Mutating an antibody Fv against a DUF1428 domain protein

The target is a DUF1428 domain-containing protein from Bacillaceae: MYTTIYIYRVKRENVESFLDINEKASEIYLANGALEDNTYLADDISGDHGCSGLVDLIDIKDNEVVLFGQTVFRNKSHCEAVMKLVNDDEEINKLFNDMTEIIDLSKVVTASFIKAVN

The starting Fv, numbered sequentially along each chain, is: VH: QVQLQQSGPRLVRPSQTLSLTCAISGDSVSGSKAMWSWIRQSPSRGLEWLGRTVHFPFWINDYAVSVKSRITVNPDTSRNQFTLQLNSVTPEDTALYYCARSGGLNAETNHVLDYWGQGTLVTVSS VL: QSALTQPASVSGSPGQSITISCTGTSSDVENLEYVSWYQQHPDKAPKVLLYEDSKRPSGVSSRFSGSKSGNTASLTISGLQAEDQADYHCSSRGSDKNLVFGGGTKLTVL

A model of the two together, with the target as the first chain:
């Protein structure tokens, strides 16, 4: 399993638009073979039991909502194949442009992970 | 400091493919803070944006309607460069071609071309 | 032909102020958005002077200023100098959200 995650900081007034755009993008990823694509609202990001919270690692404004996104693939090769199919999609370009109107995409935190073998 | 260095043939025959390369130093083509564009300039049309690529979270391409059926912009992360391919050229594609960077992934700055290549004059002629 | 109309040429003497206009002309530019201005000397690539209508990048002289009202943007160059002799291009986001340019203005410093 191979997964890519996203941490978004979205102004409260833009959250509804963000979720609408993200849902449409999710449909395109899933249609092109992604195994899962999910978006979550933050619940508790302050840390607990001596652990750091996400609030300790990223700068979150008072007027911002934090969201977590995750897309899942079978492996890295599968991810690359899906991304190639989506790359020139006309709707995905429109959704990308729409997203730049409501958030600064350069401030999105992203990372990719491979399922650990145990 | 960001620098864009262009290369490619300066003479292309009609119906063939125009191919240009833009090598990047001082930045990464796959960086999350920039978009990479091709622009051309001719006496009859002035400056004309042709298309761009951006990596977020994967490569997303967008092209001008006037060339959309003939154009491809390809990033190459291993060489830190991006290319223009324009198929089926005619003499009307004769122009001075530039690669350029736009800043930021937001509407305020993603339309600002803050670094430009040196330009490549491409002549389409028999 | 251009979605943005600029005067073909403008001239001024050293020390004077000049203004170059950029007007949205048709369906490709319904309203000017995120206007930028570029200076281009002969045989050189364009260089950004202003963005977001009036913001100056680091290293650009305060002699260059911009404004926008309705569907017209203006670049003003005060204290005109010989090195200001160049072509000037405006740009805006078009209605399809892609970048569009004006036809350019040749500035001659007398």
């Amino acid at each position: 399993m191979y997964t890519t995650i996203y941490i978004y900081r979205v102004k409260r007034e833009n959250v509804e638009s963000f979720l609408d755009i993200n849902e449409k993008a999710s449909e395109i990823y899933l249609a092109n073979g992604a195994l899962e694509d999910n978006t979550y609202l933050a619940d508790d990001i302050s840390g607990d039991h001596g652990c750091s919270g996400l609030v300790d690692l990223i700068d979150i404004k008072d007027n911002e909502v934090v969201l977590f996104g995750q897309t899942v693939f079978r492996n890295k090769s599968h991810c690359e194949a899906v991304m190639k199919l989506v790359n020139d999609d006309e709707e995905i370009n429109k959704l990308f442009n729409d997203m730049t109107e409501i958030i600064d995409l350069s401030k999105v935190v992203t990372a990719s992970f491979i399922k650990a073998v145990n | 400091q960001v620098q864009l260095q262009q290369s490619g043939p300066r003479l292309v025959r009609p119906s063939q493919t125009l191919s240009l390369t833009c090598a990047i130093s001082g930045d990464s083509v796959s960086g999350s803070k920039a978009m990479w564009s091709w622009i051309r300039q001719s006496p009859s049309r002035g400056l004309e944006w042709l298309g761009r690529t951006v990596h977020f979270p994967f490569w997303i391409n967008d092209y001008a309607v006037s060339v959309k059926s003939r154009i491809t912009v390809n990033p190459d992360t291993s060489r830190n460069q991006f290319t223009l391919q324009l198929n089926s050229v005619t003499p009307e594609d004769t122009a001075l071609y530039y690669c350029a960077r736009s800043g930021g992934l937001n509407a305020e700055t993603n339309h600002v071309l803050d670094y430009w290549g040196q330009g490549t004059l491409v002549t389409v002629s028999s | 032909q251009s979605a943005l109309t600029q005067p073909a040429s403008v001239s001024g003497s050293p020390g004077q102020s000049i203004t170059i206009s950029c007007t949205g002309t048709s369906s490709d530019v319904e309203n000017l958005e995120y206007v930028s201005w570029y200076q281009q000397h002969p045989d050189k690539a364009p260089k950004v002077l202003l963005y977001e209508d009036s913001k100056r990048p680091s290293g650009v002289s305060s002699r260059f200023s911009g404004s926008k009202s309705g569907n017209t943007a203006s670049l003003t160059i005060s204290g005109l100098q010989a090195e200001d002799q160049a072509d000037y291009h405006c740009s805006s986001r078009g209605s399809d959200k892609n970048l569009v340019f004006g036809g350019g203005t040749k500035l001659t410093v007398l």

All structures here are modeled, so every effect on binding is a prediction rather than a measurement.

The first candidate carries VH N110L, replacing a CDR-H3 asparagine that only grazes target T100. With leucine installed, the Fv is predicted to be an inferior binder. The model finds no reliable pose, and so faint an original contact does not explain the loss. The starting design remains the current lead.

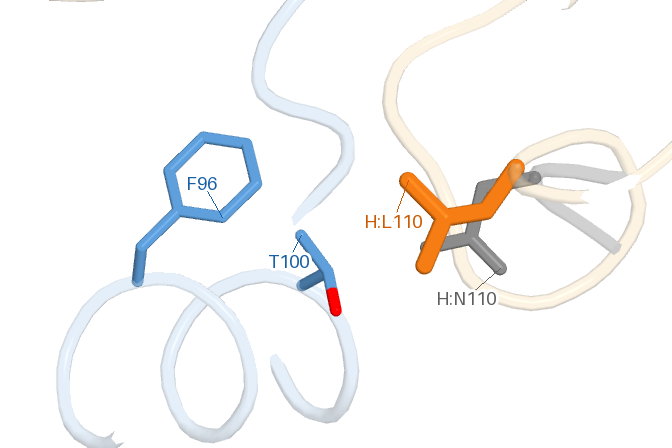
VH N110L near target F96 and T100, with the old side chain in gray, the new one in orange and target residues in blue. These views use one predicted model apiece and draw its polar contacts as dashes; the description keeps to bonds found in a majority of the models.

VH L105W changes a CDR-H3 leucine that rests against target L105 and S106 and forms a backbone-to-backbone hydrogen bond with the former. Predicted binding deteriorates, and the mutation is dropped. The new contacts are uncertain, but a bulky indole may not fit where the two backbones approach so closely.

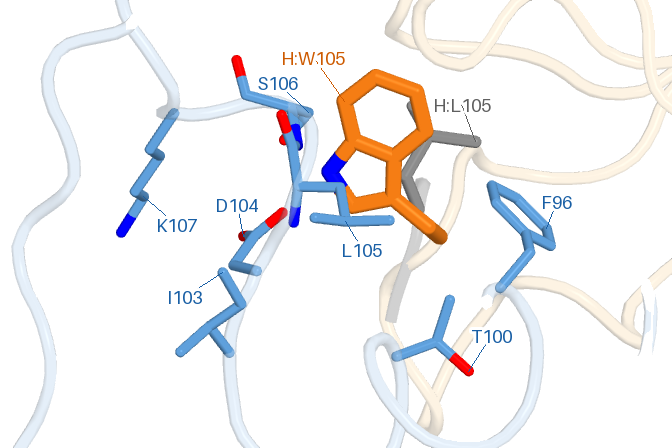
VH L105W, overlaid on the lead's pose, with target F96, T100 and I103 through K107.

The next candidate pairs VH F56N with VL K97Y. The CDR-H2 phenylalanine lies against target F96, L105 and V108, while the CDR-L3 lysine forms a salt bridge with target D98. The computed change in binding is a decrease, so the lead stands. No dependable pose emerges. A small polar amide would cover that hydrophobic patch poorly, although the two mutations cannot be judged separately.

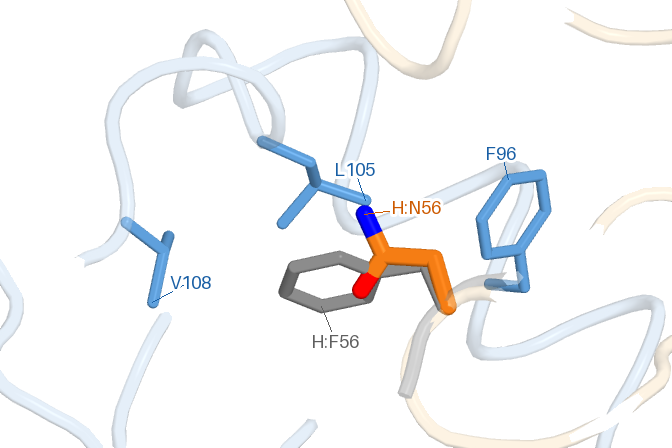
VH F56N, overlaid on the lead's pose, with target F96, L105 and V108.

VH V54L and VL K97H alter a valine touching target F96 and the same lysine that pairs with target D98. Together they render the modeled Fv less sticky toward the target, and neither is kept. With the binding geometry unresolved, crowding by the larger leucine is only one possibility, and the histidine may also contribute.

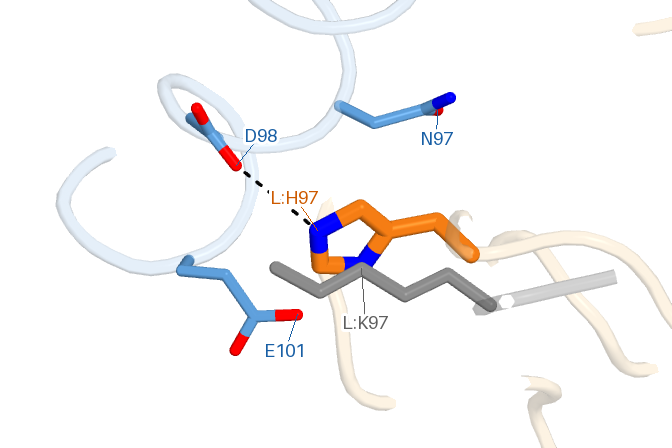
VL K97H beside target N97, D98 and E101.

VL E30G and VL K97G remove two side chains: a CDR-L1 glutamate with no persistent target contact, and the lysine that reaches target D98. With both glycines in place, the candidate is expected to be a poorer binder and is set aside. It cannot be placed reliably on the target. Added loop flexibility is a possible cost, but neither mutation can be singled out.

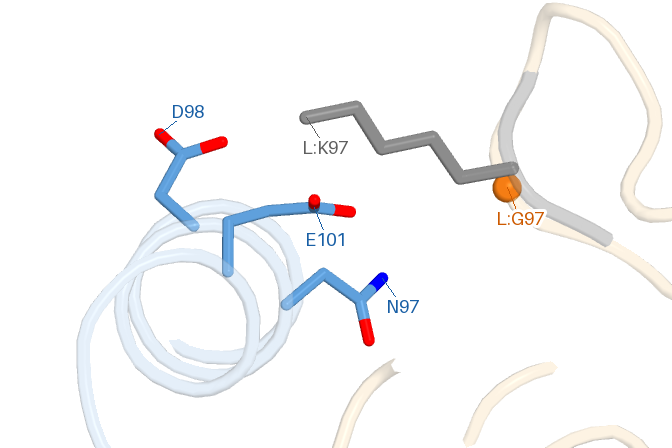
VL K97G, overlaid on the lead's pose, with target N97, D98 and E101.

VH G31S comes with VH W59T. The glycine makes no lasting contact, and the tryptophan only brushes target N87. The prediction is that binding weakens, leaving the lead unchanged. There is no trustworthy new pose, and the old contacts offer little explanation. Either original residue might help shape its own loop.

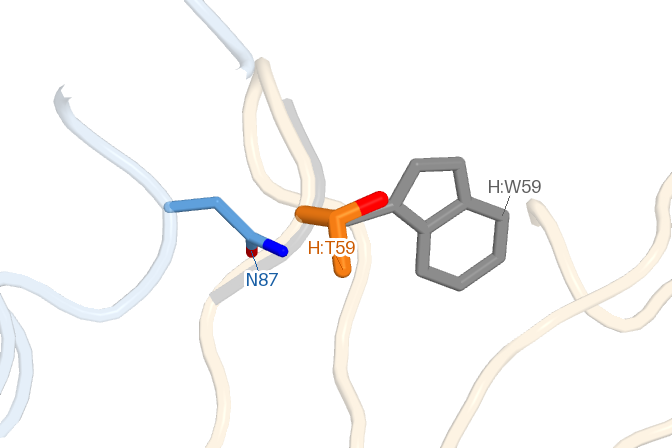
VH W59T, overlaid on the lead's pose, near target N87.

VH F58Y adds a hydroxyl to a CDR-H2 ring nestled among target Y29, M83, V86 and N87. Computed binding decreases, so phenylalanine stays. The tyrosine's placement is uncertain, but a hydroxyl is costly to bury without a hydrogen-bond partner, which may be the difficulty in this largely nonpolar site.

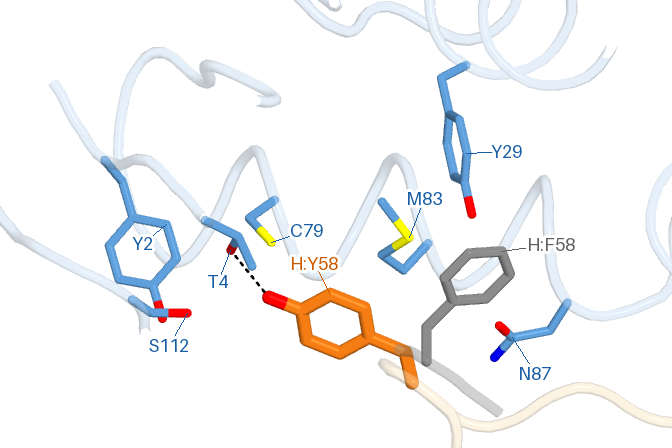
VH F58Y among target residues including T4, Y29, C79, M83 and N87.

VH N61W replaces an asparagine joined to target N93 by a backbone hydrogen bond. The mutation loosens the Fv's predicted hold on the target and is discarded. Modeling gives no clear arrangement. A backbone bond can in principle survive a change of side chain, so the large ring may act indirectly by displacing the loop.

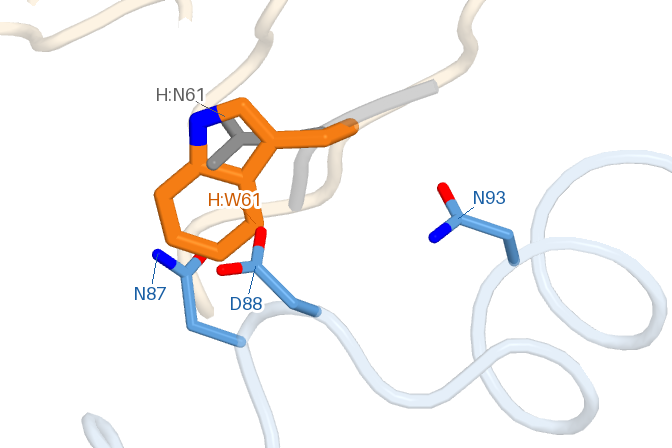
VH N61W, overlaid on the lead's pose, with target N87, D88 and N93.

VH I60L exchanges one isomer for another in CDR-H2. The isoleucine contacts target N93 and F96 and has a backbone hydrogen bond to target N87. With leucine installed, the Fv is predicted to be a superior binder, and it becomes the current lead. Leucine lies against all three residues and also reaches target I92, although the hydrogen bond is no longer seen at this position. Moving the branch one carbon outward probably gives a better fit against the target helix.

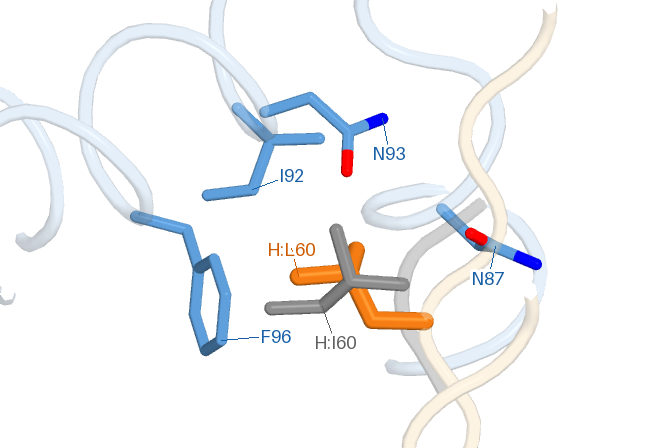
VH I60L with target N87, I92, N93 and F96.

On this background come VH S32R and VL E33K. The serine has no regular contact, whereas the glutamate sits near target E101, another negative charge. Predicted binding improves, and both mutations pass into the current lead. The arginine leans on target T110, while the lysine has no consistent partner. The added contact, relief of charge repulsion or both could account for the gain.

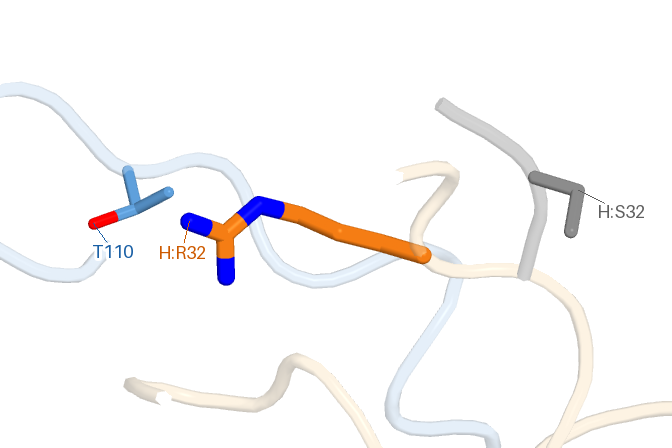
VH S32R near target T110, with the previous lead overlaid on the new pose.

VH W59H and VH N61H flank the new leucine. The tryptophan skims target N87, and the asparagine now has backbone hydrogen bonds to target N87 and N93. Computed binding shows a large decrease, and the pair is rejected. No convincing complex is found. Both positions have also appeared in earlier losses, which suggests that this stretch of CDR-H2 depends on its side chains for its shape.

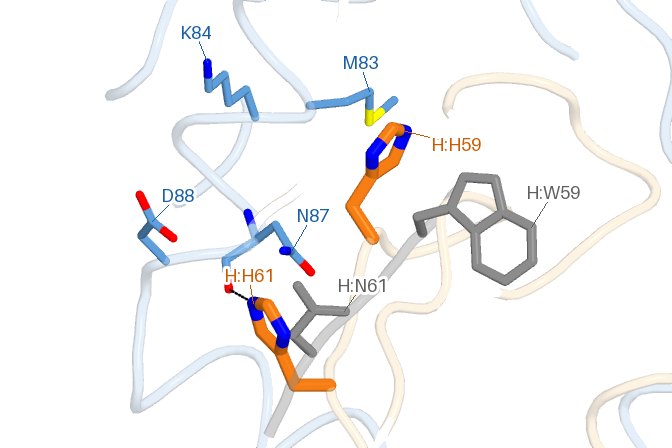
VH W59H and VH N61H with target M83, K84, N87 and D88.

VL K97G returns, now alongside VL L99P. In the current lead, the lysine touches target N97 and pairs with target D98, while the leucine has no stable target contact. The combination renders the modeled Fv far stickier and becomes the current lead. Glycine only grazes target N97, and proline makes no regular contact, so the new interactions lie elsewhere. VL K33 gains a salt bridge with target E101, VL R93 a hydrogen bond to target N97, and VH L105 a backbone hydrogen bond to target D104.

Glycine permits unusual backbone angles and proline restricts them, so together they may reshape CDR-L3 and let neighboring residues settle closer. The salt bridge to target D98 is evidently dispensable here. Yet VL K97G was also part of a losing candidate, with another partner and background, so the gain cannot be assigned to glycine alone.

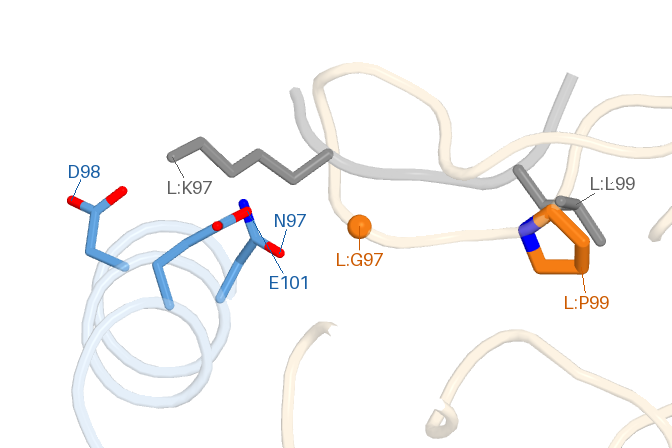
VL K97G and VL L99P with target N97, D98 and E101.

VH L60I and VL K33E restore two starting residues. The leucine rests on target I92 and F96, and the lysine pairs with target E101. With these reversions, the Fv is expected to be a far inferior binder, so the lead is retained. The pose is unresolved, but the result agrees with the earlier preference for leucine, and glutamate would plausibly turn an attraction into a repulsion.

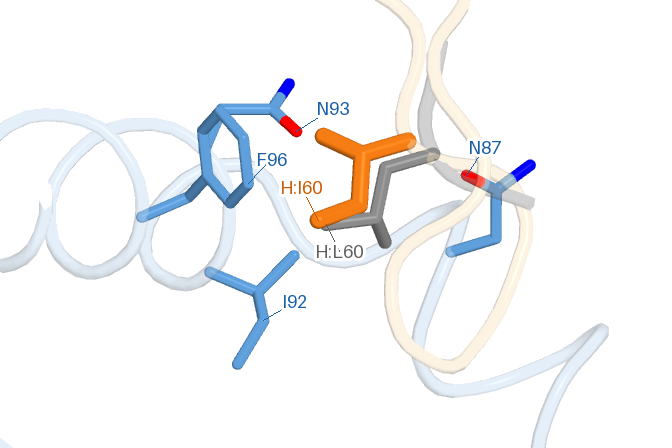
VH L60I with target N87, I92, N93 and F96.

VH F56R is combined with VL D96E. The phenylalanine still covers target F96, L105 and V108, and the aspartate makes only glancing contact with target N97. Predicted binding deteriorates sharply, and neither mutation is adopted. No firm pose is available. Placing a charge on the hydrophobic patch seems the likelier cause, though this pairing does not isolate it.

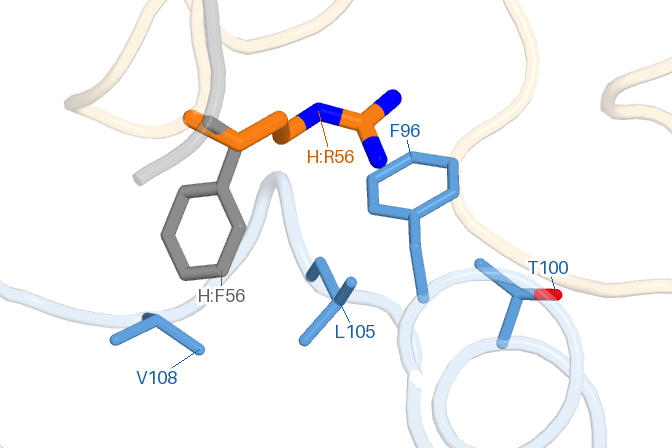
VH F56R, overlaid on the lead's pose, with target F96, T100, L105 and V108.

VH F56L and VL R93T change that same phenylalanine and an arginine that hydrogen-bonds to target N97 and T100 while forming a salt bridge with target E101. Computed binding falls steeply, and the lead stays. The new contacts cannot be read with confidence. Leucine is hydrophobic but lacks the ring's broad face, and threonine has neither arginine's reach nor its charge, so either could be responsible.

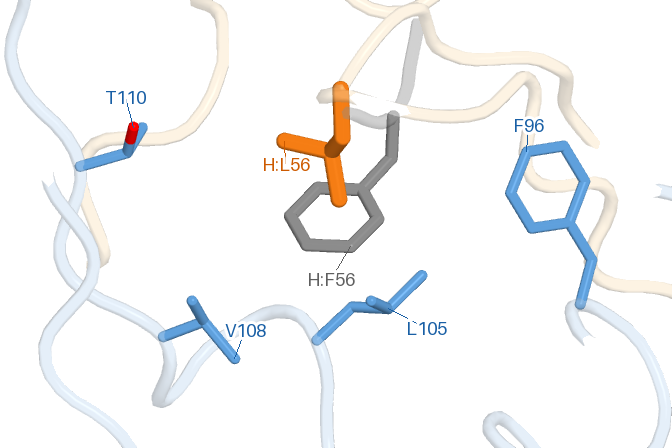
VH F56L with target F96, L105, V108 and T110.

VH L60T and VL R93Q replace the leucine lying on target I92 and F96 and the arginine engaging target N97, T100 and E101. They leave the Fv with a much weaker predicted grip and are not carried forward. Again the model settles on no reliable complex. Threonine offers less nonpolar surface, and glutamine can hydrogen-bond but cannot form a salt bridge, so both may contribute.

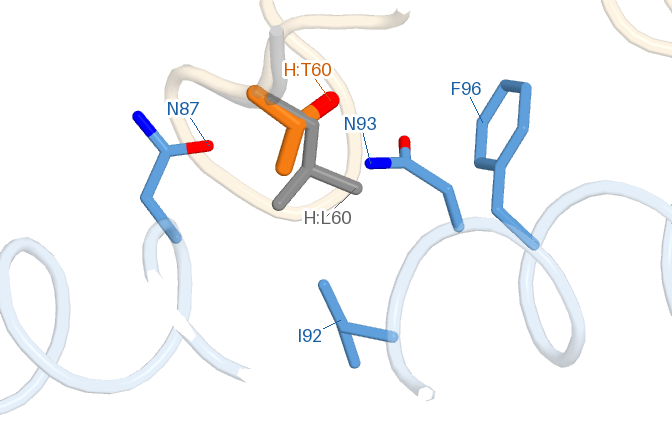
VH L60T, overlaid on the lead's pose, with target N87, I92, N93 and F96.

The best design overall carries VH S32R and I60L with VL E33K, K97G and L99P. It is predicted to bind far better than the starting Fv, and its interface is modeled with confidence.

Its sequence is: VH: QVQLQQSGPRLVRPSQTLSLTCAISGDSVSGRKAMWSWIRQSPSRGLEWLGRTVHFPFWLNDYAVSVKSRITVNPDTSRNQFTLQLNSVTPEDTALYYCARSGGLNAETNHVLDYWGQGTLVTVSS VL: QSALTQPASVSGSPGQSITISCTGTSSDVENLKYVSWYQQHPDKAPKVLLYEDSKRPSGVSSRFSGSKSGNTASLTISGLQAEDQADYHCSSRGSDGNPVFGGGTKLTVL

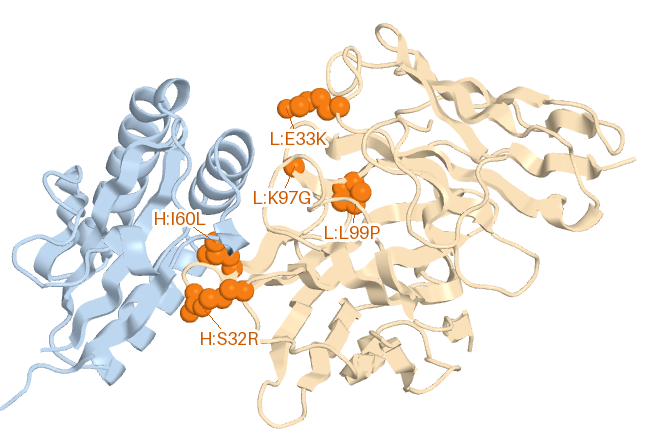
The whole final complex, with the target in pale blue, the Fv in pale orange and side chains that differ from the start as orange spheres.

Against this target, the predictions favor a closely fitted hydrophobic center. VH M35, V54, F56 and L60 gather around target F96, with VH F56 extending to target L105 and V108, and leucine preferred over isoleucine at VH position 60. VH F58 supplies another nonpolar ring, which in the best design meets target T4, C79 and M83. Backbone hydrogen bonds border this center, linking VH N61 to target N87 and N93, VH L105 to target D104 and L105, and VH A107 to target T100.

The predictions also favor positive side chains facing target E101, supplied by VL K33 and R93. Arginine at VH position 32 and the glycine and proline at VL positions 97 and 99 belong to the favored design, though each is supported only as part of a pair. Changes to avoid are tryptophan at VH position 61 or 105, tyrosine at VH position 58 and leucine at VH position 110. On the less direct evidence of paired mutations, the predictions also discourage replacing VH F56, VH W59 or VL R93, and placing a negative charge beside target E101.